# An antibody interface on a Streptomyces S1 motif domain

## The target and its site

The target is an S1 motif domain-containing protein from Streptomyces; the sequence here may be one domain of it. S1 domains are best known for binding RNA.

Target sequence: MRDAWTALKQEFPFGSEVTGTVDRVAPFGIFISIDGGRPGSAFADVAGMHHGGTDGSLVMWPEVGDPVTGVVVDHTDGHEQLKLHLR

The binder is an antibody Fv, a VH paired with a VL.

Starting design: VH: QVQLVQSGAEVRKPGASTKVSCKASGYTPTGSHFHWVRQAPGQGLEWMGIINTVPGATTYAQKLQGRVTMTRDTSTSTVYMELSSLRSEDTAVYYCARTLANPSDGNKGFYYWGQGTLVTVSS VL: QSVLTQPSSVSGTPGQRVTISCSGSSSLNGDGYFNWYQQLPGTAPKLLIYGGDHRASGVPDRFSGSKSGTSASLAISGLQSEDEADYYCAAFDRSDFYSVFGGGTKLTVL

The two are predicted to dock like this:
Amino acid sequence: MRDAWTALKQEFPFGSEVTGTVDRVAPFGIFISIDGGRPGSAFADVAGMHHGGTDGSLVMWPEVGDPVTGVVVDHTDGHEQLKLHLR
Amino acid sequence: QVQLVQSGAEVRKPGASTKVSCKASGYTPTGSHFHWVRQAPGQGLEWMGIINTVPGATTYAQKLQGRVTMTRDTSTSTVYMELSSLRSEDTAVYYCARTLANPSDGNKGFYYWGQGTLVTVSS
Amino acid sequence: QSVLTQPSSVSGTPGQRVTISCSGSSSLNGDGYFNWYQQLPGTAPKLLIYGGDHRASGVPDRFSGSKSGTSASLAISGLQSEDEADYYCAAFDRSDFYSVFGGGTKLTVL
């Protein structure tokens, strides 16, 4: 069992707020680097970027380097990633 | 009703490029993922890549990396696939396809398909 | 890239149940997002099953899908002559964000 991933989950339980920086923009979402994690240790999928129910067809996604804040909605053990819904 | 209409058949010489368009009509939903799939004569389906039309982000099949480019024009609801350095092996019907609009996480099925575009590469 | 393996052909008689297997490799990460497509001669493929076991709109319930780990299966019960077609499984790799198709299976209705 990896101590770093276990520690990250303990620091950021479901419902906690996380800040980070966009690391990579991909077709199904964005990878986010957070303090205390590896680069890209958090991920927001398409649904997590439309928090609040916007149409999304005209919504600009964050770009690489942008600061973002999100809420932890899942711990994806297979990828050792926090899943975020962005504010 | 969503309909994907592709540009017409093309004949190209080896070494040339081709650019196939795919225009979406009907209801145009948020966050659309368009895929390109080709099928050589008598062969199976081969996935070429994906574009998300909101950010313009792409991922291409490894074997085509460096030769394929996918772009979009949001004002015309059109996606494009360009394949360069054509070879005879690139002769195929090229399809665009789209997933259902709203699922962010789970629906990877290609629910809507264009009619296909035959690209013939001959010397 | 990953490979999905299907039998090259299967056959059955009207009224029978046939199954088509689809086996993935370990590099697919086994997330279970298998899709099935039917392709009638001279036409674009048509989505039958998504997410391993969900029928697409308008697909009869005699078509069903199942999955286990890196493998999937399409079953067609009450086989009809109109079911004679090519069938493709497909999967999505969440690690590298690509799709892959199986080699296809020709179904012959005897």
């Amino acid at each position: 069992m990896r101590d770093a991933w276990t520690a990250l989950k303990q620091e950021f339980p479901f419902g906690s707020e996380v800040t980070g920086t966009v690391d990579r923009v991909a077709p199904f979402g964005i990878f986010i680097s957070i303090d205390g994690g590896r680069p890209g240790s958090a991920f927001a999928d398409v649904a997590g970027m439309h928090h609040g129910g916007t149409d999304g067809s005209l919504v600009m996604w964050p770009e690489v380097g942008d600061p973002v804040t999100g809420v932890v909605v899942d711990h994806t053990d297979g990828h050792e990633q926090l899943k975020l819904h962005l504010r | 009703q969503v309909q994907l209409v592709q540009s017409g058949a093309e004949v190209r010489k080896p070494g040339a490029s081709t650019k196939v368009s795919c225009k979406a009509s009907g209801y145009t939903p948020t966050g659309s993922h368009f895929h390109w799939v080709r099928q050589a004569p008598g062969q199976g389906l081969e996935w070429m890549g994906i574009i998300n039309t909101v950010p313009g982000a792409t991922t291409y099949a490894q074997k085509l990396q460096g030769r394929v480019t996918m772009t979009r024009d949001t004002s015309t609801s059109t996606v494009y696939m360009e394949l360069s350095s054509l070879r005879s092996e690139d002769t195929a019907v090229y399809y665009c396809a789209r997933t259902l609009a709203n699922p962010s996480d789970g629906n990877k099925g290609f629910y809507y398909w264009g009619q296909g575009t035959l690209v013939t590469v001959s010397s | 890239q990953s490979v999905l393996t299907q039998p090259s052909s299967v056959s059955g008689t009207p009224g029978q149940r046939v199954t088509i297997s689809c086996s993935g490799s370990s590099s697919l990460n086994g997330d279970g997002y298998f899709n099935w497509y039917q392709q009638l001669p001279g036409t674009a493929p048509k989505l039958l099953i998504y997410g391993g076991d969900h029928r697409a709109s308008g697909v009869p319930d005699r078509f069903s899908g199942s999955k286990s780990g890196t493998s999937a299966s399409l079953a067609i019960s009450g086989l009809q002559s109109e079911d004679e077609a090519d069938y493709y499984c497909a999967a999505f790799d969440r690690s590298d964000f690509y799709s892959v198709f199986g080699g296809g299976t020709k179904l012959t209705v005897l």

Residues are numbered sequentially along each chain. The structures are computed, and so are the binding effects described here: plausible, but predictions and not measurements.

The site is largely nonpolar. Strand residues Val25, Ala26 and Phe31 flank the loop residues Pro27 and Phe28, with Trp61 on another loop. In the starting design, VH Asn52 hydrogen-bonds to the backbone of Pro27, VH Ile50 packs on Pro27 and Phe28, and VL Phe92 also meets Phe28. Each variant below is built on the incumbent, the best design so far.

## Around Pro27 and Phe28

The first variant carries H33L, N102G and G106Y in VH and R94E in VL. Against the target, it is predicted to perform better than the incumbent, and it is carried forward. VH His33, in CDR-H1, hydrogen-bonds to the backbone of Pro27 and packs on Pro27 and Phe28; Leu33 keeps only the Pro27 contact. In CDR-H3, Gly106 has no steady contact, whereas Tyr106 lies against Phe28. Positions VH 102 and VL 94 have none before or after. The added aromatic contact may help, but four substitutions arrive together and none can be credited alone.

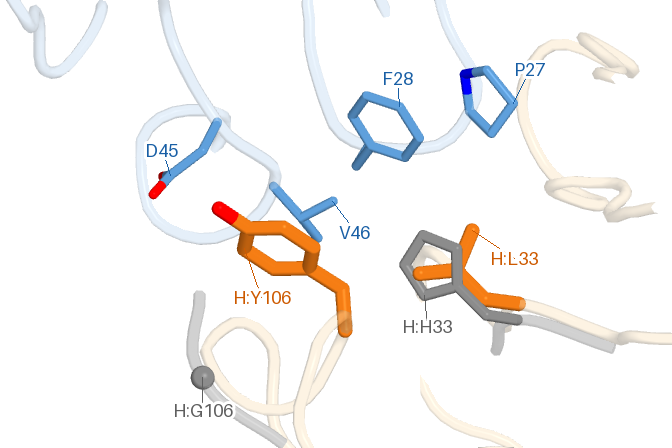
VH H33L and G106Y near target Pro27, Phe28, Asp45 and Val46, with old side chains gray, new ones orange and target residues blue. The close-ups each come from a single predicted structure, whose polar contacts are dashed; the text counts only contacts that most of the models share.

## CDR-H2 beside Val25 and Trp61

The next variant is VH A57V alone. Set against the incumbent, it is predicted to be far worse, so the incumbent stays. Ala57 sits in CDR-H2 against the target's Val25, Ala26 and Pro27. With Val57 the model settles on no reliable pose, so its contacts can't be read. The likeliest inference is that the extra bulk is hard to fit where a small side chain already touches three residues.

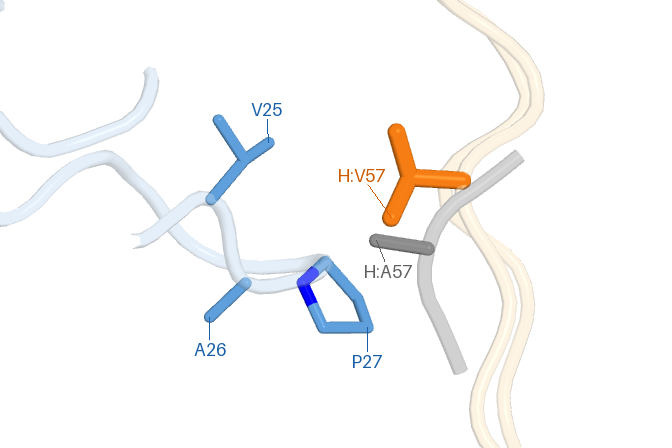
VH A57V beside target Val25, Ala26 and Pro27.

Two CDR-H2 substitutions follow together, VH I50V and P55Y. The predicted outcome is a less stable complex than the incumbent's, which is retained. Ile50 packs on Pro27, and Pro55 on Val25 and Trp61. The variant's pose is too uncertain to show what replaces these contacts. A slimmer residue at 50 or a much larger one at 55 might disturb the fit, but the pair can't be separated.

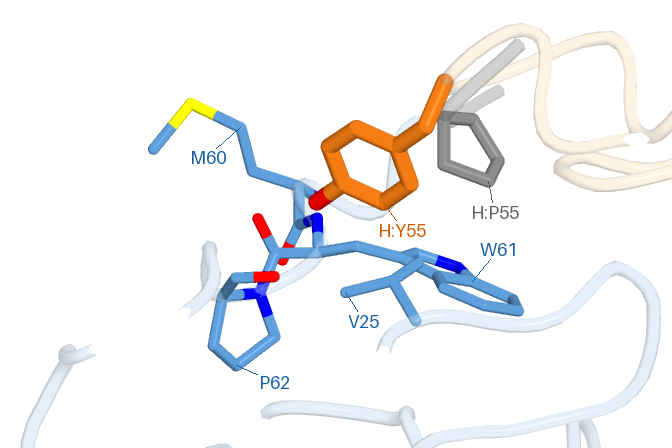
VH P55Y near target Val25, Met60, Trp61 and Pro62, with the variant laid onto the earlier design's pose.

## CDR-L3 facing Phe28, Phe31 and His79

Here the VL substitutions are S95G and F97L. The binder is expected to bind about as tightly as the incumbent, which remains in place. Residue 95 grazes His79 either way, and Leu97 keeps Phe97's contacts with Phe28 and Phe31. One nonpolar side chain stands in for another, which may be why little changes, even though VH Val54 loses Trp61.

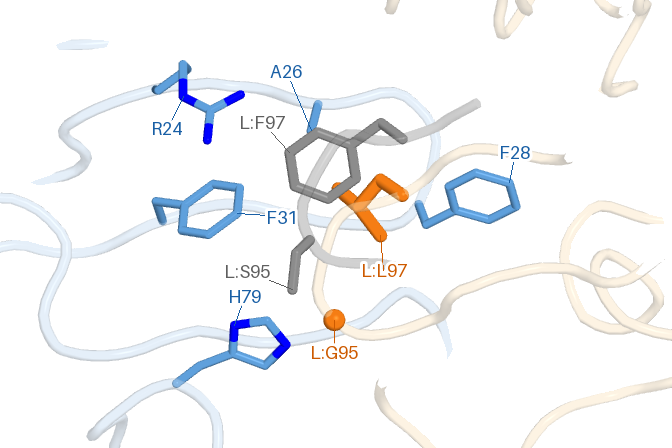
VL F97L and S95G near target Arg24, Ala26, Phe28, Phe31 and His79.

The next variant joins VH I50Y and P103V with VL F97M. Its predicted affinity stands far below that of the incumbent, which is kept. The residues replaced pack on Pro27 (Ile50), on Val46 and Ala47 (Pro103), and on Phe28 and Phe31 (Phe97). No dependable pose emerges for the variant, so the contacts can't say which substitution does the harm.

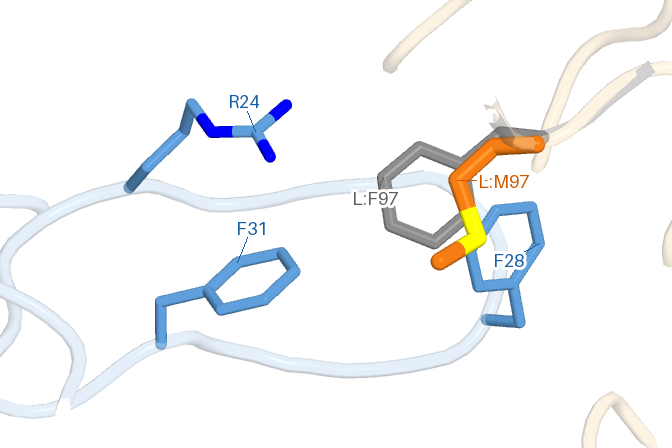
VL F97M near target Arg24, Phe28 and Phe31, with the variant laid onto the earlier design's pose.

VH G31S in CDR-H1 is then paired with VL S95V. The target is predicted to be bound worse than by the incumbent, which stays. Gly31 has no steady contact, and Ser31 only grazes Trp61. Val95, like Ser95, makes marginal contact with His79. These small differences don't explain the result.

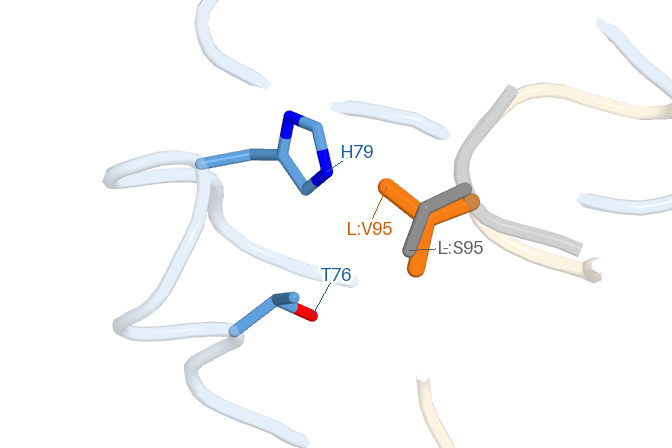
VL S95V near target Thr76 and His79, with the old binder laid onto the new pose.

VL F97S is tried alone. Against the target, this variant is predicted to perform better than the incumbent, and it becomes the new one. Phe97 packs on Phe28 and Phe31; Ser97 gives up Phe31, packs on Pro27 and Phe28, and hydrogen-bonds to the backbone of Phe28. Elsewhere, VH Tyr106 gains a hydrogen bond to Asp45 and packs on Val46, while VL Glu94 comes close to Asp45, a like charge. A small polar side chain that can hydrogen-bond here plausibly outweighs the lost aromatic surface.

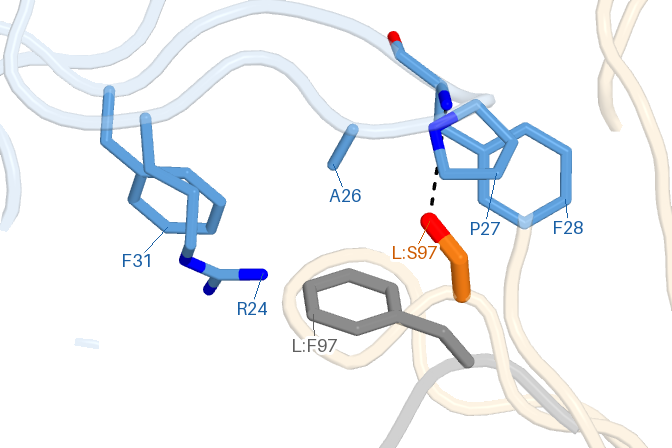
VL F97S near target Arg24, Ala26, Pro27, Phe28 and Phe31.

Three VL substitutions come next: N29E in CDR-L1, with D93I and S97T in CDR-L3. Compared with the incumbent, the variant is predicted to be far worse, and it isn't adopted. Asn29 packs on His79 and Asp93 grazes Phe28 and His79; their replacements hold neither. Thr97 still packs on Pro27 and Phe28 but hydrogen-bonds to Arg24 instead of the Phe28 backbone. The whole pose shifts, and VH Asn52 and Val54 both leave Trp61. That loss may matter more than the new contacts VL Tyr33 makes with His79, though no single substitution can be blamed.

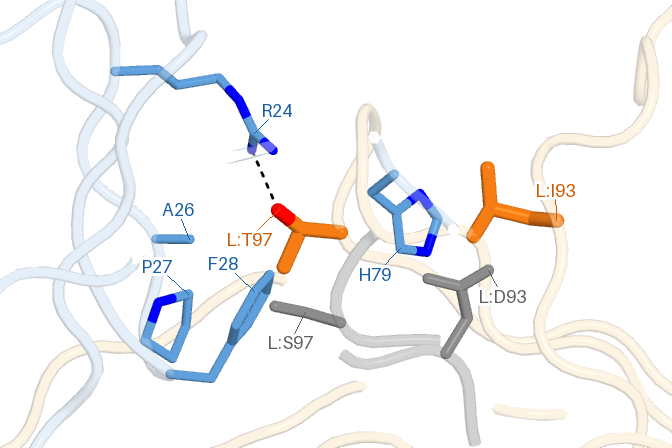
VL S97T and D93I near target Arg24, Ala26, Pro27, Phe28 and His79.

## Both chains, from Trp61 to Gln81

This variant pairs VH G31N with VL S95Q. The predicted outcome is a more stable complex than the incumbent's, and both substitutions are carried forward. Gly31 has no steady contact, whereas Asn31 packs on Val46 and hydrogen-bonds to Trp61. Ser95 packs on Phe31 and His79; Gln95 does too, and adds a hydrogen bond to Gln81. Longer polar side chains reaching polar partners may account for the gain, but the two substitutions are not tested apart.

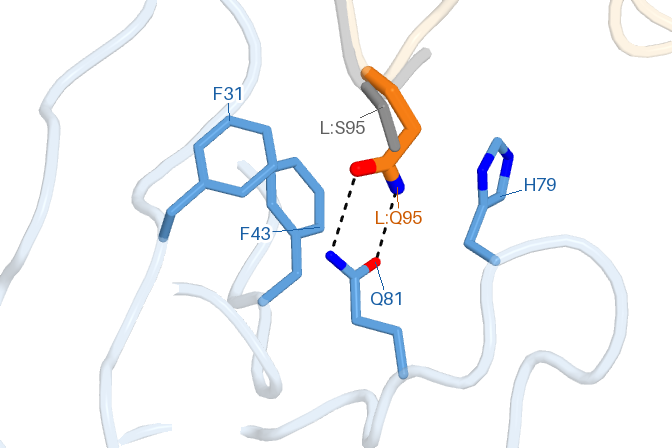
VL S95Q near target Phe31, Phe43, His79 and Gln81.

The next variant combines VH P103L and Y106R with VL F92V and S97K. It is expected to bind far less tightly than the incumbent, which holds its place. Tyr106 packs on Phe28, Asp45 and Val46 and hydrogen-bonds to Asp45; Arg106 makes no steady contact. Leu103 and Val92 also lose their neighbors, Val92 giving up Phe28. Lys97 packs on Arg24 and Phe28, which sets two positive charges close together. That repulsion is a plausible cost, one of several that can't be separated.

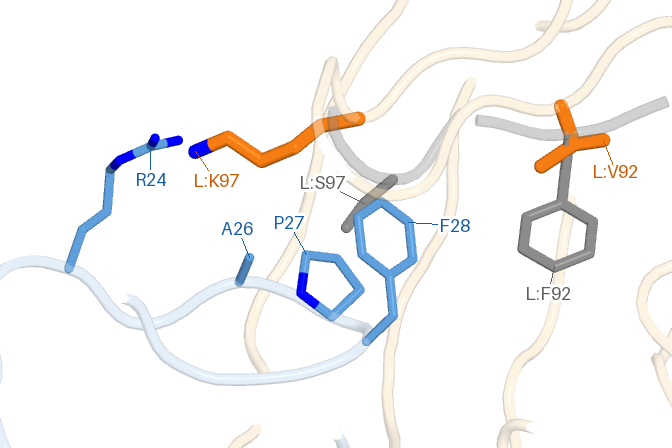
VL S97K and F92V near target Arg24, Ala26, Pro27 and Phe28.

VH Y27F, V54L and A57G are now combined with VL S97H. Predicted affinity stands far below the incumbent's, and the incumbent is kept. Tyr27 only grazes Asp55, but Val54 packs on Trp61, Ala57 on Val25, Ala26 and Pro27, and Ser97 on Pro27 and Phe28. The variant has no trustworthy pose, so the harm can't be assigned.

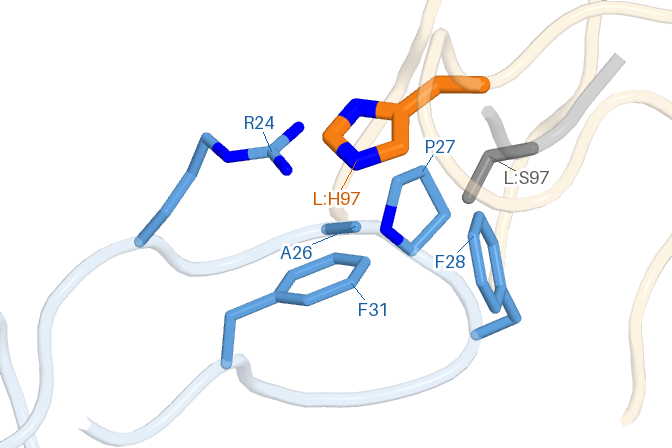
VL S97H near target Arg24, Ala26, Pro27, Phe28 and Phe31.

VH P103G is paired with VL Q95V. The target is predicted to be bound worse than by the incumbent, which stays. Pro103 lightly touches Val46 and Ala47; Gly103 keeps only a light touch on Ala47. Val95 holds Phe31 and His79 and adds Phe43, but loses the hydrogen bond to Gln81. A nonpolar side chain can't replace that bond, which may contribute.

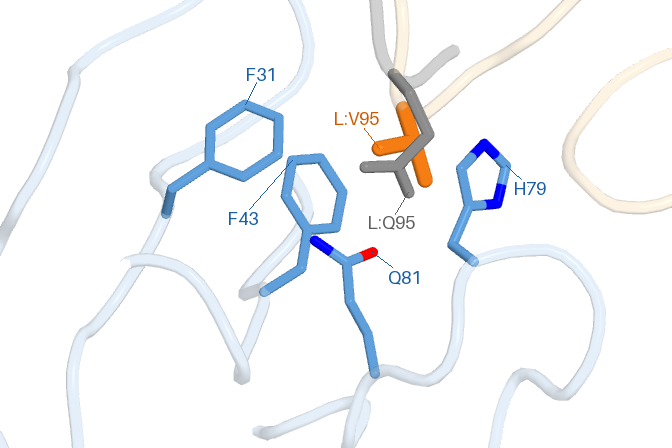
VL Q95V near target Phe31, Phe43, His79 and Gln81.

## CDR-H2 at Trp61

VH V54N and N107I are combined with VL Q95V. Against the target, the variant is predicted to perform far worse than the incumbent, and it is set aside. Val54 packs on Trp61, while Asn54 merely grazes Val59 and Trp61. Position 107 has no steady contact either way. Val95 packs on Gln81 without hydrogen-bonding to it. The weakened contact at Trp61 is a reasonable suspect, not an isolated cause.

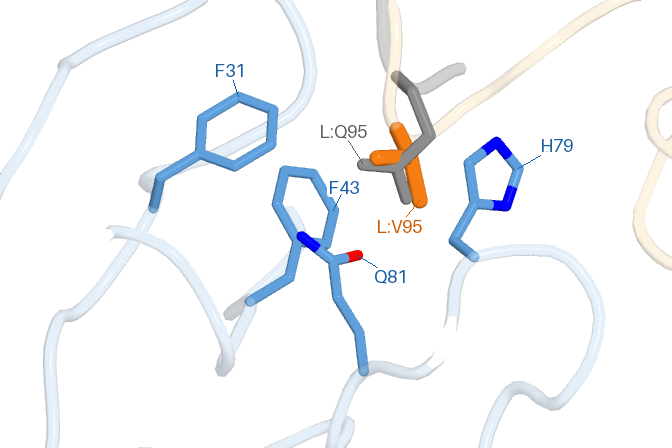
VL Q95V near target Phe31, Phe43, His79 and Gln81, in the variant that also carries VH V54N and N107I.

VH V54N returns with VH A57V and VL Q95V. Relative to the incumbent, the variant is predicted to be far worse, and nothing is carried forward. The pose shifts: Asn54 leaves Trp61, packs on Val59 and hydrogen-bonds to the backbone of Ser57. Val57 keeps Ala57's contacts and adds Trp61. Residue 95 loses its packing and its bond to Gln81, leaving a hydrogen bond from its own backbone to Arg24. New polar contacts may not repay the lost nonpolar ones, but the substitutions remain entangled.

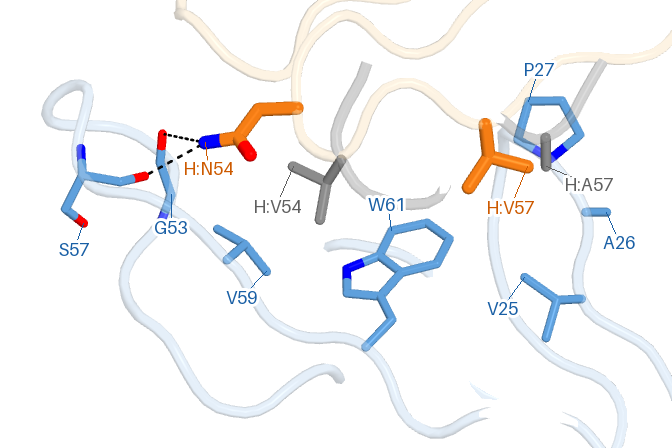
VH A57V and V54N near target Val25, Ala26, Pro27, Gly53, Ser57, Val59 and Trp61.

VH V54N is then tried alone. The predicted outcome is a much less stable complex than the incumbent's, which stays. Asn54 has no steady contact where Val54 packs on Trp61. VH Pro55 also loses Val25, and VL Gln95 loses Phe31. A polar side chain is probably a poor substitute for a nonpolar one beside Trp61, and here the effect belongs to this substitution.

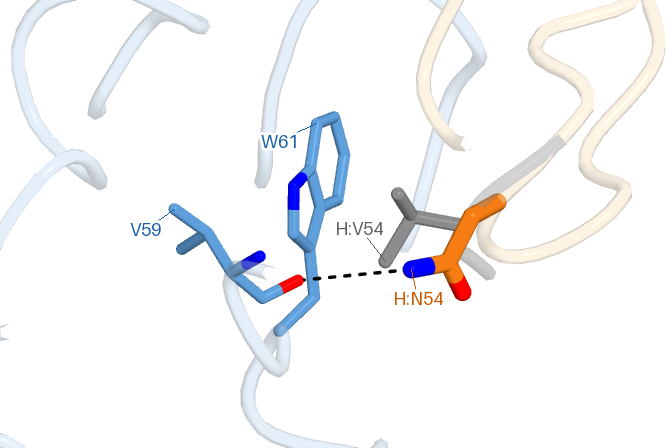
VH V54N near target Val59 and Trp61.

## VL position 95 and the VH loops

VL Q95Y is a single substitution. The binder is expected to bind about as tightly as the incumbent, which is retained. Tyr95 packs on Phe31, His79 and Gln81 but lacks Gln95's hydrogen bond to Gln81. The larger aromatic surface may offset that loss.

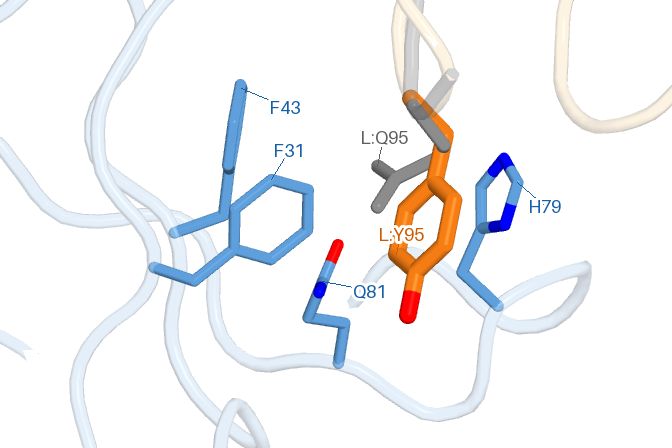
VL Q95Y near target Phe31, Phe43, His79 and Gln81.

The next variant carries VH T28N and F34M in CDR-H1 and Y111L in CDR-H3. Its predicted affinity stands above that of the incumbent, and it takes over. None of the three positions has a steady target contact before or after. VL Glu94 gains a salt bridge with Lys83, while VH Thr30 loses Ser57. The salt bridge pairs opposite charges and may help, but the contacts don't show how these substitutions bring it about.

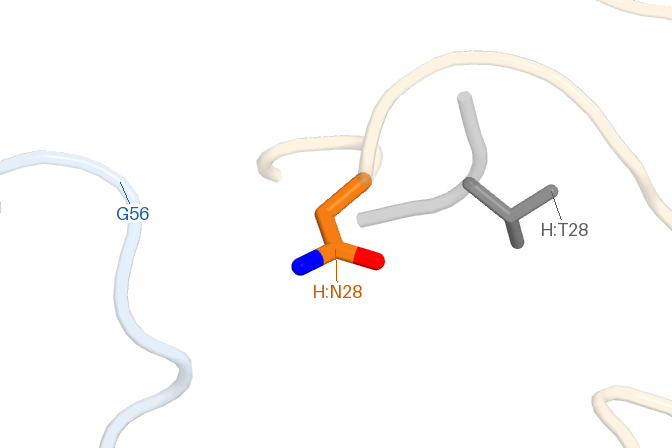
VH T28N near target Gly56.

## What this target wants from a binder

The best design overall is this last variant, predicted to bind far better than the starting design.

Final design: VH: QVQLVQSGAEVRKPGASTKVSCKASGYNPTNSLMHWVRQAPGQGLEWMGIINTVPGATTYAQKLQGRVTMTRDTSTSTVYMELSSLRSEDTAVYYCARTLAGPSDYNKGFLYWGQGTLVTVSS VL: QSVLTQPSSVSGTPGQRVTISCSGSSSLNGDGYFNWYQQLPGTAPKLLIYGGDHRASGVPDRFSGSKSGTSASLAISGLQSEDEADYYCAAFDEQDSYSVFGGGTKLTVL

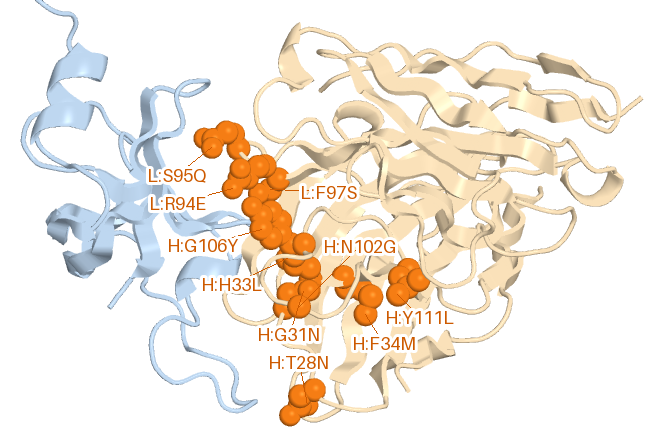
The whole final complex, with the target pale blue, the binder pale orange and the side chains that differ from the start shown as orange spheres.

The predictions favor a mostly nonpolar VH surface in CDR-H2. Valine at VH 54 is the clearest requirement: asparagine alone is predicted to cost a great deal beside Trp61. Alanine at VH 57 suits Val25, Ala26 and Pro27, and valine alone is predicted to be far worse. VH Ile50 and Pro55 look worth keeping, though changes there are tested only in company. VH Asn52 supplies a hydrogen bond to the Pro27 backbone throughout and is never varied.

In CDR-H3, tyrosine at VH 106 combines aromatic contact with Phe28 and a hydrogen bond to Asp45. Every change at VH Pro103 belongs to a variant predicted to be worse, but never alone.

In CDR-L3, serine at VL 97 is favored over phenylalanine by a single-substitution test. Threonine, lysine and histidine there appear only in mixed variants predicted to be far worse; lysine also sits close to Arg24. At VL 95, glutamine and tyrosine are predicted to be about equal, while valine appears only in worse combinations. VL Glu94 suits Lys83 but lies near Asp45, so its net value is uncertain.

The predictions therefore favor keeping nonpolar side chains at Trp61, a small one at VH 57, and polar groups where Asp45, Gln81 and the Phe28 backbone can meet them. They give reason to avoid polar residues at VH 54, added bulk at VH 57 and positive charge near Arg24.